User: The target is the bacterial ribosomal silencing factor RsfS: MIRLLWKKKADDIVLLNLKKLSSMTDYFVICSAGSDIHARVLADTVMEGLKGKAEVSHIEGYDGGKWILIDCYQVVLHIFRPEVREYYALERLWGDAPREDFPEG

The starting nanobody, numbered sequentially, is: QVQLVESGGGLVQAGGSLRLSCAASGRTFLILLMGWFRQAPGKEREFVAAINALRGSTYYADSVKGRFTISRDNAKNTVYLQMNSLKPEDTAVYYCAAGLRPLGPLKPSSYSYWGQGTQVTVSS

In silico complex, binder last:
């Protein structure tokens, strides 16, 4: 998943480890997209890459492109426009979870 | 998986009160929006009330403002709808719904999980 996001130029990729908080979901992956179209490209790329490898339970917000959520059971992907990401600050809500940053190099 | 189970529906006289409950189970930590919708026979499903699980903000349909109150017990993963001053036009099947983002509380498309519904009947 993270390699696909890097390949399509997702910004500020963060991995949150939820294993202490949930037996059913292991990770949140949070990233930013530069436009609504870019967010949908990221979502499409991830969904194609998961084909035959993982099951997608739900997708929310695809049409809007401001906050796209892809629920893959063990991993939940959040794709944000930067202003929406800052406003909701999900990373702060889960601040006790171990965190890895994947900045674009 | 998130499962939602409604309870508390029934028959009540106009002017009476009922309290609906919706218990969430499974991956409940994913839920950031909870809401109530209703559907009367021959009508489309309509928004009743919602609560933002992050900040506690509440939203109500105009037809129920001042009469219905939505609340949440985070420890029990349960949301409640207190319905006061009930009218015959409140008669419907009431559905609990849960969304994974706190956006679009009035829209059914914002909710990924739905309960089976509970019947509320208000007699005149």
């Amino acid at each position: 998943m993270i390699r696909l996001l890097w390949k399509k130029k997702a910004d500020d990729i963060v991995l949150l480890n939820l294993k202490k908080l949930s037996s059913m979901t292991d990770y949140f992956v949070i990233c930013s997209a530069g436009s609504d179209i870019h967010a949908r490209v990221l979502a499409d790329t991830v969904m194609e890459g998961l084909k035959g490898k993982a099951e997608v339970s739900h997708i929310e917000g695809y049409d809007g492109g401001k906050w796209i959520l892809i629920d893959c059971y063990q991993v939940v992907l959040h794709i944000f426009r930067p202003e929406v990401r800052e406003y909701y600050a999900l990373e702060r809500l889960w601040g006790d979870a171990p965190r890895e940053d994947f900045p674009e190099g | 998986q998130v499962q939602l189970v409604e309870s508390g529906g029934g028959l009540v006289q106009a002017g009476g009160s009922l309290r609906l409950s919706c218990a969430a189970s499974g991956r409940t930590f994913l839920i950031l929006l909870m809401g109530w919708f209703r559907q009367a026979p021959g009508k489309e499903r309509e928004f009743v009330a919602a609560i933002n699980a992050l900040r506690g903000s509440t939203y109500y349909a105009d037809s129920v403002k001042g009469r219905f109150t939505i609340s949440r017990d985070n420890a029990k993963n349960t949301v409640y709808l207190q319905m006061n001053s009930l009218k015959p036009e409140d008669t419907a099947v009431y559905y609990c719904a849960a969304g994974l983002r706190p956006l679009g509380p009035l829209k059914p498309s914002s909710y990924s999980y739905w309960g089976q519904g509970t019947q509320v009947t208000v007699s005149s």

Reply: All structures and binding effects here are computed rather than measured.

User: What happens with the binder replacements Leu100 to Phe, Arg101 to Thr and Ser110 to Ala?

Reply: This CDR3 candidate ranks lower, so the start remains the baseline. Neither is placed reliably on RsfS, leaving no contacts to compare.

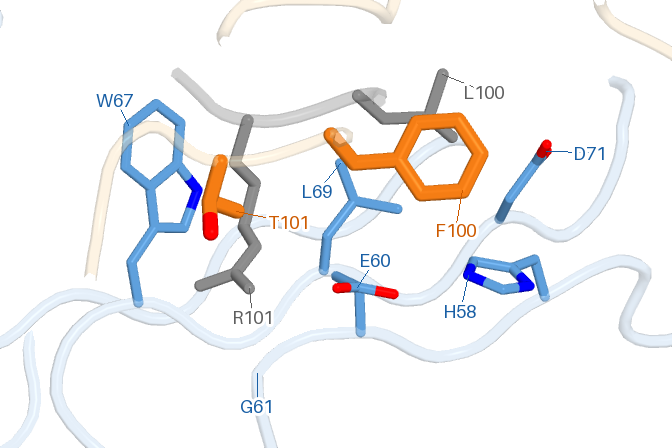
Leu100 to Phe and Arg101 to Thr near target His58, Glu60 and Trp67, with old side chains gray, new ones orange and target residues blue. These views use one predicted model apiece and draw its polar contacts as dashes; the text follows the consensus of the predictions, so the two can differ.

User: And Arg101 to His with Tyr113 to His?

Reply: The pair is predicted to impair binding. CDR3 trades a positive charge and a phenol for imidazoles, and its placement stays uncertain.

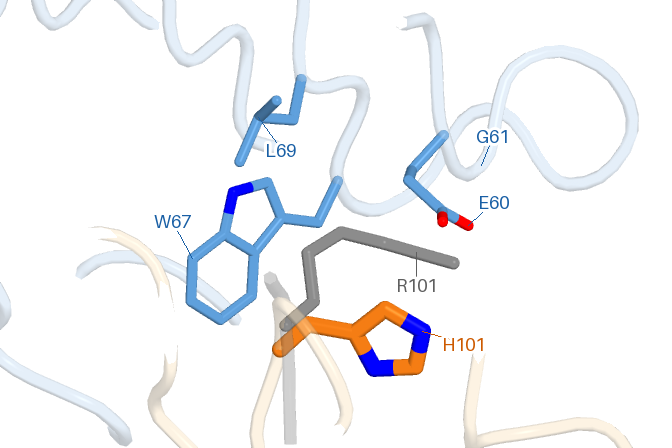
Arg101 to His near target Glu60 and Trp67.

User: What about Arg101 to Leu and Pro102 to Ile?

Reply: That ranks lower. CDR3 becomes more hydrophobic and loses proline's backbone constraint, still without a clear binding mode.

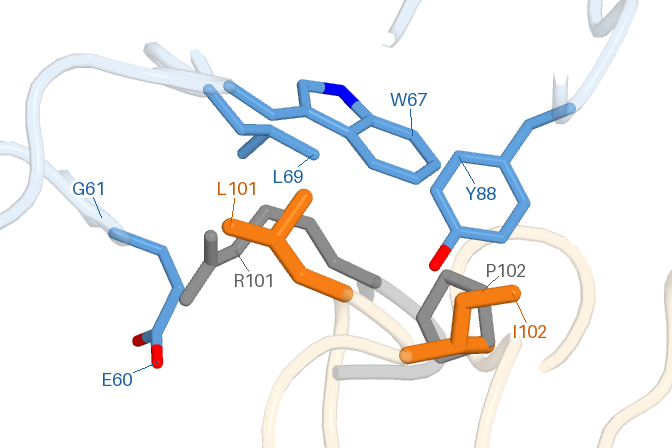
Arg101 to Leu and Pro102 to Ile near target Trp67 and Tyr88.

User: How do Asn52 to Asp and Leu100 to Ser fare?

Reply: They rank higher and become the baseline, now with a credible pose. In CDR3, Ser100 hydrogen-bonds to target His58, makes a backbone hydrogen bond to Glu60 and rests against Leu69. A small hydroxyl may suit this partly polar patch. Asp52 in CDR2 has no consistent contact, but could contribute indirectly.

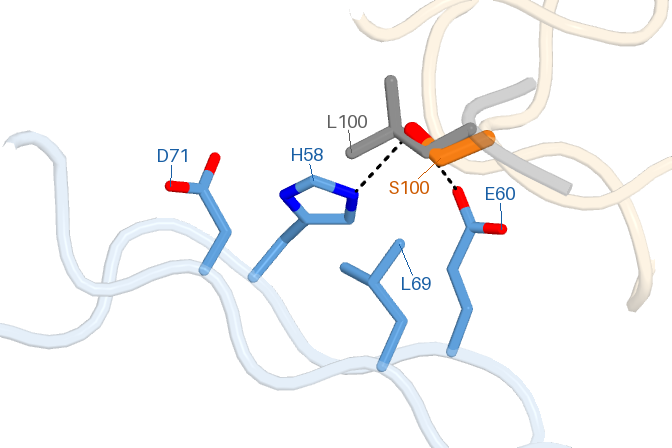
Leu100 to Ser near target His58, Glu60 and Leu69.

User: From there, Leu30 to Tyr and Ser100 to Tyr?

Reply: These are predicted to diminish binding. In the baseline, CDR1's Leu30 lies against target Phe28 while Ser100 bonds to target His58. The pose now becomes uncertain, perhaps because the rings need more room.

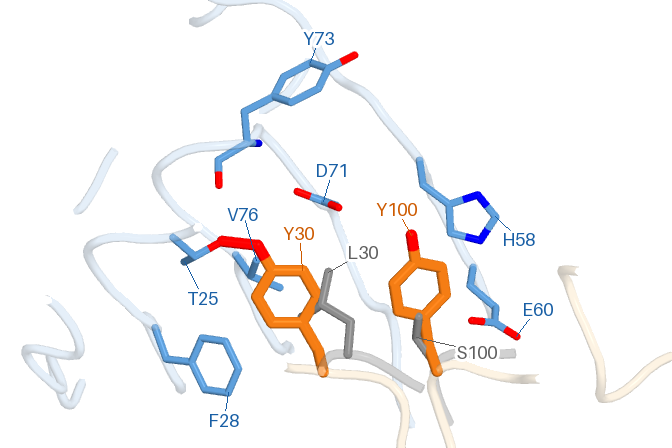
Leu30 to Tyr and Ser100 to Tyr near target Phe28 and His58.

User: What of Gly99 to Thr, Pro102 to Asp and Ser112 to Pro?

Reply: The candidate ranks far lower and has no dependable pose. Gly99 only grazes target Glu60, but Pro102 sits against target Trp67 and Tyr88, and Ser112 hydrogen-bonds to Glu60. Aspartate plausibly suits those aromatics poorly, and proline lacks serine's hydrogen-bond donors.

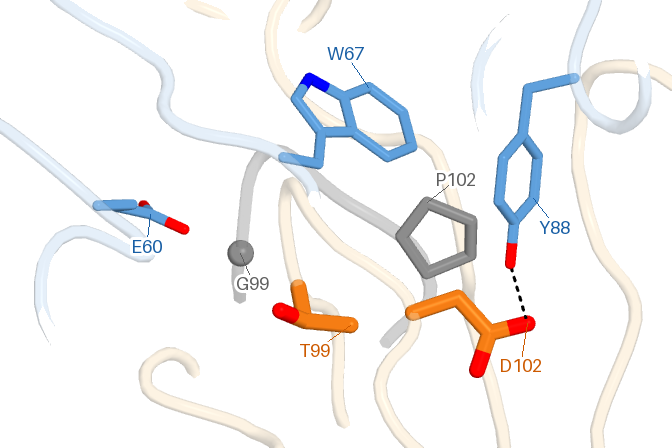
Pro102 to Asp and Gly99 to Thr near target Glu60, Trp67 and Tyr88.

User: And Leu32 to Ile, Ser100 to Arg and Ser112 to Ile?

Reply: They are predicted to impair binding greatly, and the placement becomes unclear. Leu32 only skims the target, whereas both serines engage its His58 and Glu60, so exchanging their hydroxyls for bulk is a likely cost.

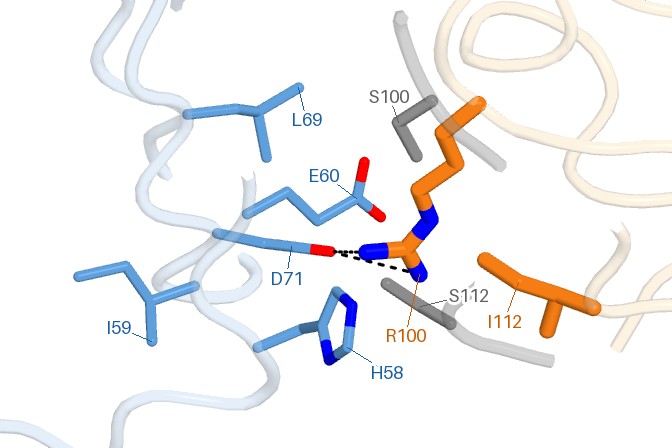
Ser100 to Arg and Ser112 to Ile near target His58 and Glu60.

User: How about Arg101 to Tyr with Tyr113 to His?

Reply: This ranks far lower. The baseline's Arg101 forms a salt bridge with target Glu60 and lies along Trp67 and Leu69, while Tyr113 hydrogen-bonds to target His58. With no trustworthy new pose, the cause stays open.

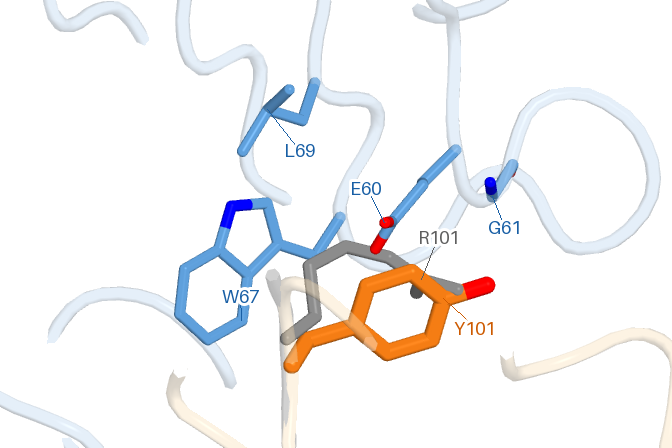
Arg101 to Tyr, laid onto the baseline's pose, near target Glu60 and Trp67.

User: In CDR1, what do Arg27 to His and Phe29 to Ile do?

Reply: They are predicted to diminish binding, and the pose is unresolved. Arg27 forms a salt bridge with target Asp71 and hydrogen-bonds to Thr25 and the Tyr73 backbone; shorter, mostly neutral histidine probably cannot match that. Phe29's packing against target Phe28 and Trp94 may also suffer.

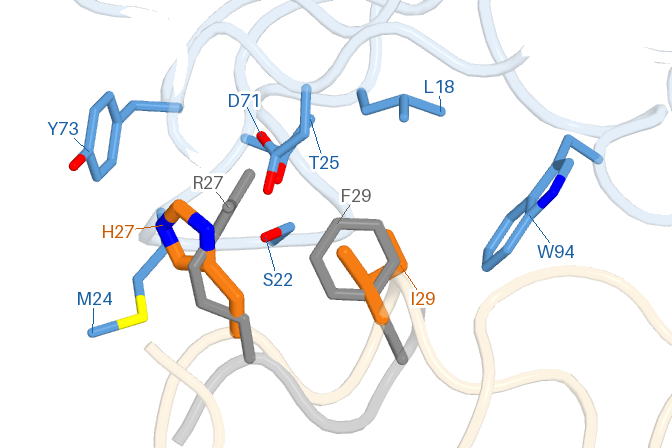
Arg27 to His and Phe29 to Ile near target Asp71, Tyr73 and Trp94.

User: What about Leu32 to Asn and Arg101 to Val?

Reply: Together they are predicted to boost binding, and both join the baseline. Val101 gives up the salt bridge but keeps the backbone hydrogen bond to target Glu60 and the packing against Trp67 and Leu69, so the charge appears dispensable. Asn32 only brushes target Trp67. CDR1 contacts also shift, with Phe29 leaving target Trp94 and meeting Met24, so neither replacement earns sole credit.

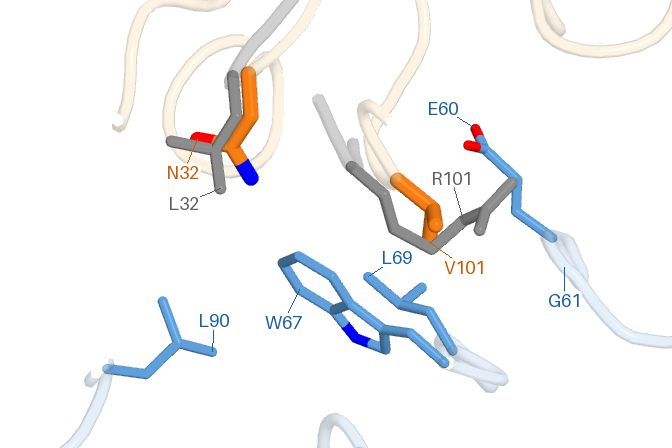
Arg101 to Val and Leu32 to Asn near target Glu60, Trp67 and Leu69.

User: Then Ile31 to Val and Val101 to Thr?

Reply: That ranks lower. Thr101 adds a hydrogen bond to target Glu60 but loses contact with Leu69, suggesting that nonpolar packing matters more here. Neither residue at 31 engages the target steadily. Elsewhere, Leu30 leaves target Phe28 and Ser100 loses its bond to target His58.

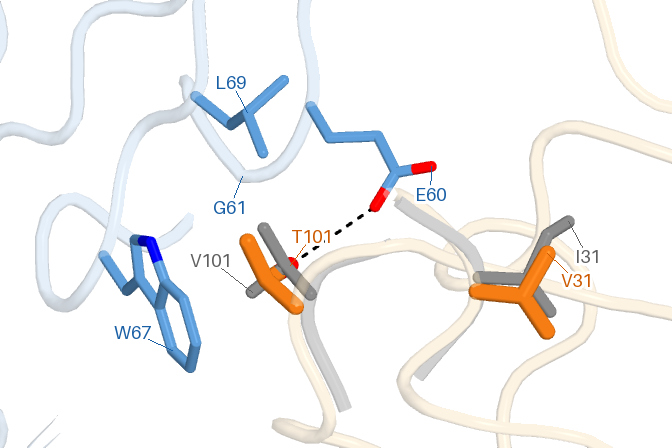
Val101 to Thr and Ile31 to Val, with target Glu60, Trp67 and Leu69.

User: How do Leu54 to Ile, Gly99 to Ala and Lys107 to Glu compare?

Reply: They are predicted to improve binding and are carried forward, though the contacts do not explain why. Ile54 in CDR2 keeps target Trp67 and Tyr88 but loses Leu90, position 99 still just grazes target Glu60, and 107 has no steady partner. Ser100's bond to target His58 disappears.

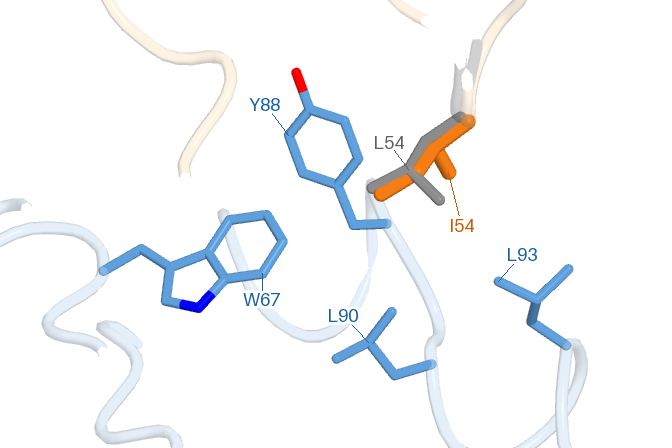
Leu54 to Ile near target Trp67, Tyr88 and Leu90.

User: And Ala99 to Gly, Ser100 to Leu and Val101 to Ile?

Reply: This candidate ranks far lower. Leu100 adds packing against target His58, Glu60 and Leu69, Ile101 reaches Leu69, and position 99 stays marginal. However, Ser112 and Tyr113 lose their packing against target Glu60 and His58, respectively. The added bulk may displace these neighbors.

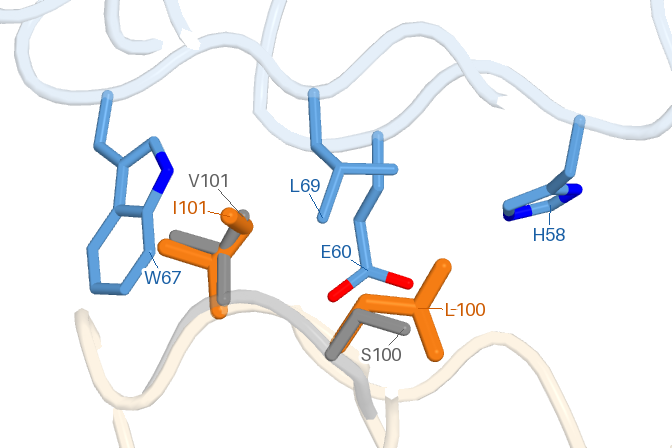
Val101 to Ile and Ser100 to Leu near target His58, Glu60 and Leu69.

User: What follows from Leu30 to Asn, Ser112 to Glu and Tyr113 to Phe?

Reply: They are predicted to diminish binding sharply, and no reliable pose emerges. Each could contribute: Asn30 puts an amide where leucine meets hydrophobic target Phe28 and Val76, Glu112 may repel serine's partner, target Glu60, and Phe113 lacks a hydroxyl for bonding to target His58.

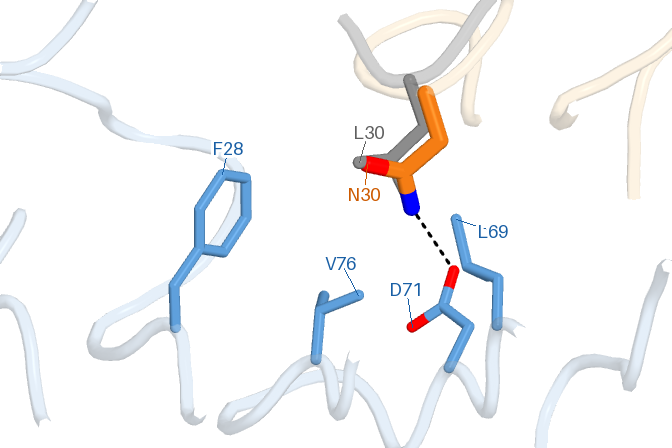
Leu30 to Asn near target Phe28, Asp71 and Val76.

User: What about Phe29 to Gln and Ala53 to Leu?

Reply: The pair ranks higher and becomes the baseline. Phe29 lies against target Met24, Thr25 and Phe28; Gln29 keeps Met24, reaches Trp94 and hydrogen-bonds to Ser22, so an amide may suit this mixed surface. Position 53 has no steady contact either way, but neighboring Asp52 gains packing against target Tyr88, so Leu53 may help indirectly.

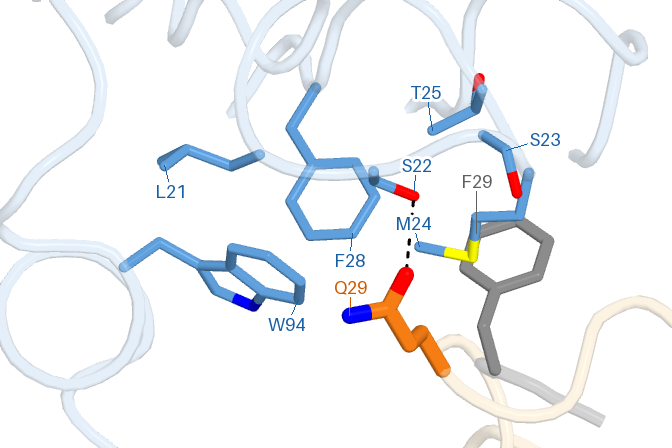
Phe29 to Gln near target Ser22, Met24 and Trp94.

User: And Ser100 to Phe with Val101 to Leu?

Reply: These are predicted to impair binding. Both keep their backbone hydrogen bonds to target Glu60, and Phe100 adds packing against His58 and Glu60. Yet Asp52 loses packing against target Tyr88, as does Leu103 against target Lys66, possibly because larger side chains shift the loops.

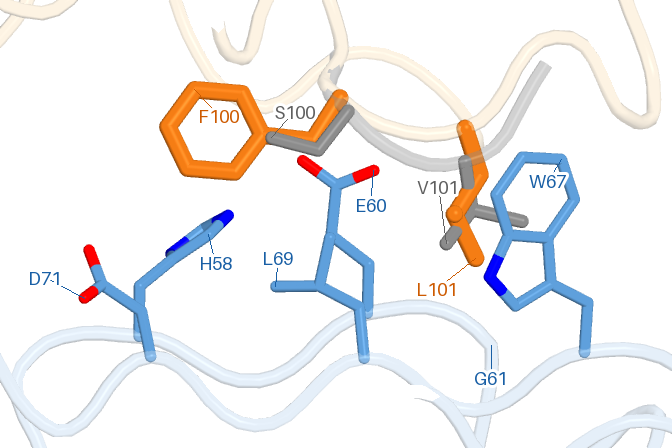
Val101 to Leu and Ser100 to Phe near target His58, Glu60 and Trp67.

User: How do the binder's Ser57 to Ile and Val101 to Phe fare?

Reply: They rank far lower, with no settled placement. Ser57 in CDR2 only skims target Tyr87, whereas Val101 nestles against target Glu60, Trp67 and Leu69, where a phenyl ring may not fit.

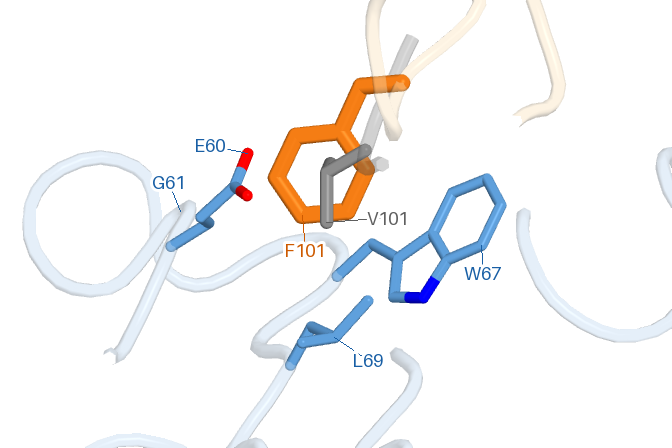
Val101 to Phe near target Glu60, Trp67 and Leu69.

User: Which design comes out best overall?

Reply: The baseline that gains Gln29 and Leu53: QVQLVESGGGLVQAGGSLRLSCAASGRTQLINLMGWFRQAPGKEREFVAAIDLIRGSTYYADSVKGRFTISRDNAKNTVYLQMNSLKPEDTAVYYCAAASVPLGPLEPSSYSYWGQGTQVTVSS

It also carries Asn32, Asp52, Ile54, Ala99, Ser100, Val101 and Glu107. It ranks far higher than the start, with moderate confidence in its predicted interface.

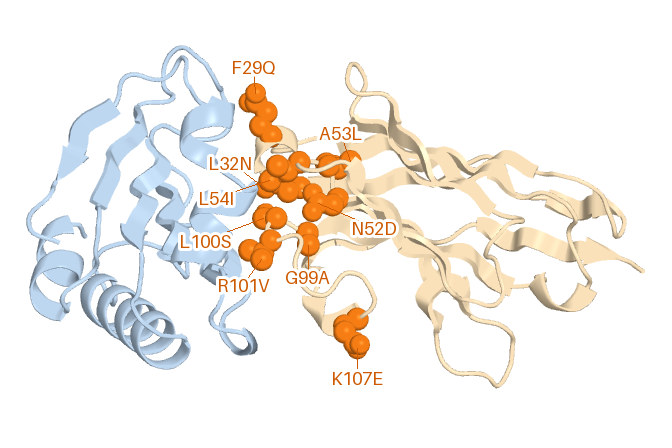
The final complex, with the target pale blue, the binder pale orange and side chains differing from the start as orange spheres.

User: What does this target want from a binder?

Reply: The predictions favor a CDR3 with backbone hydrogen bonds from 100 and 101 to target Glu60, using a small polar serine at 100 and a compact nonpolar valine at 101 against target Trp67 and Leu69. Pro102 and Leu103 cover target Tyr88, while Ser112 and Tyr113 hydrogen-bond to target Glu60 and His58.

In CDR1, they favor a long, positive Arg27 for target Asp71, an amide at 29 for target Ser22 and hydrophobic Leu30 for target Met24, Phe28 and Val76. CDR2's Asp52, Ile54 and Arg55 surround target Tyr88 with polar and nonpolar contacts.

They disfavor bulk at 100, rings or larger aliphatic residues at 101, an acid at 102 and losing the hydroxyls at 112 and 113. Because every candidate combines replacements, each of these preferences is an inference.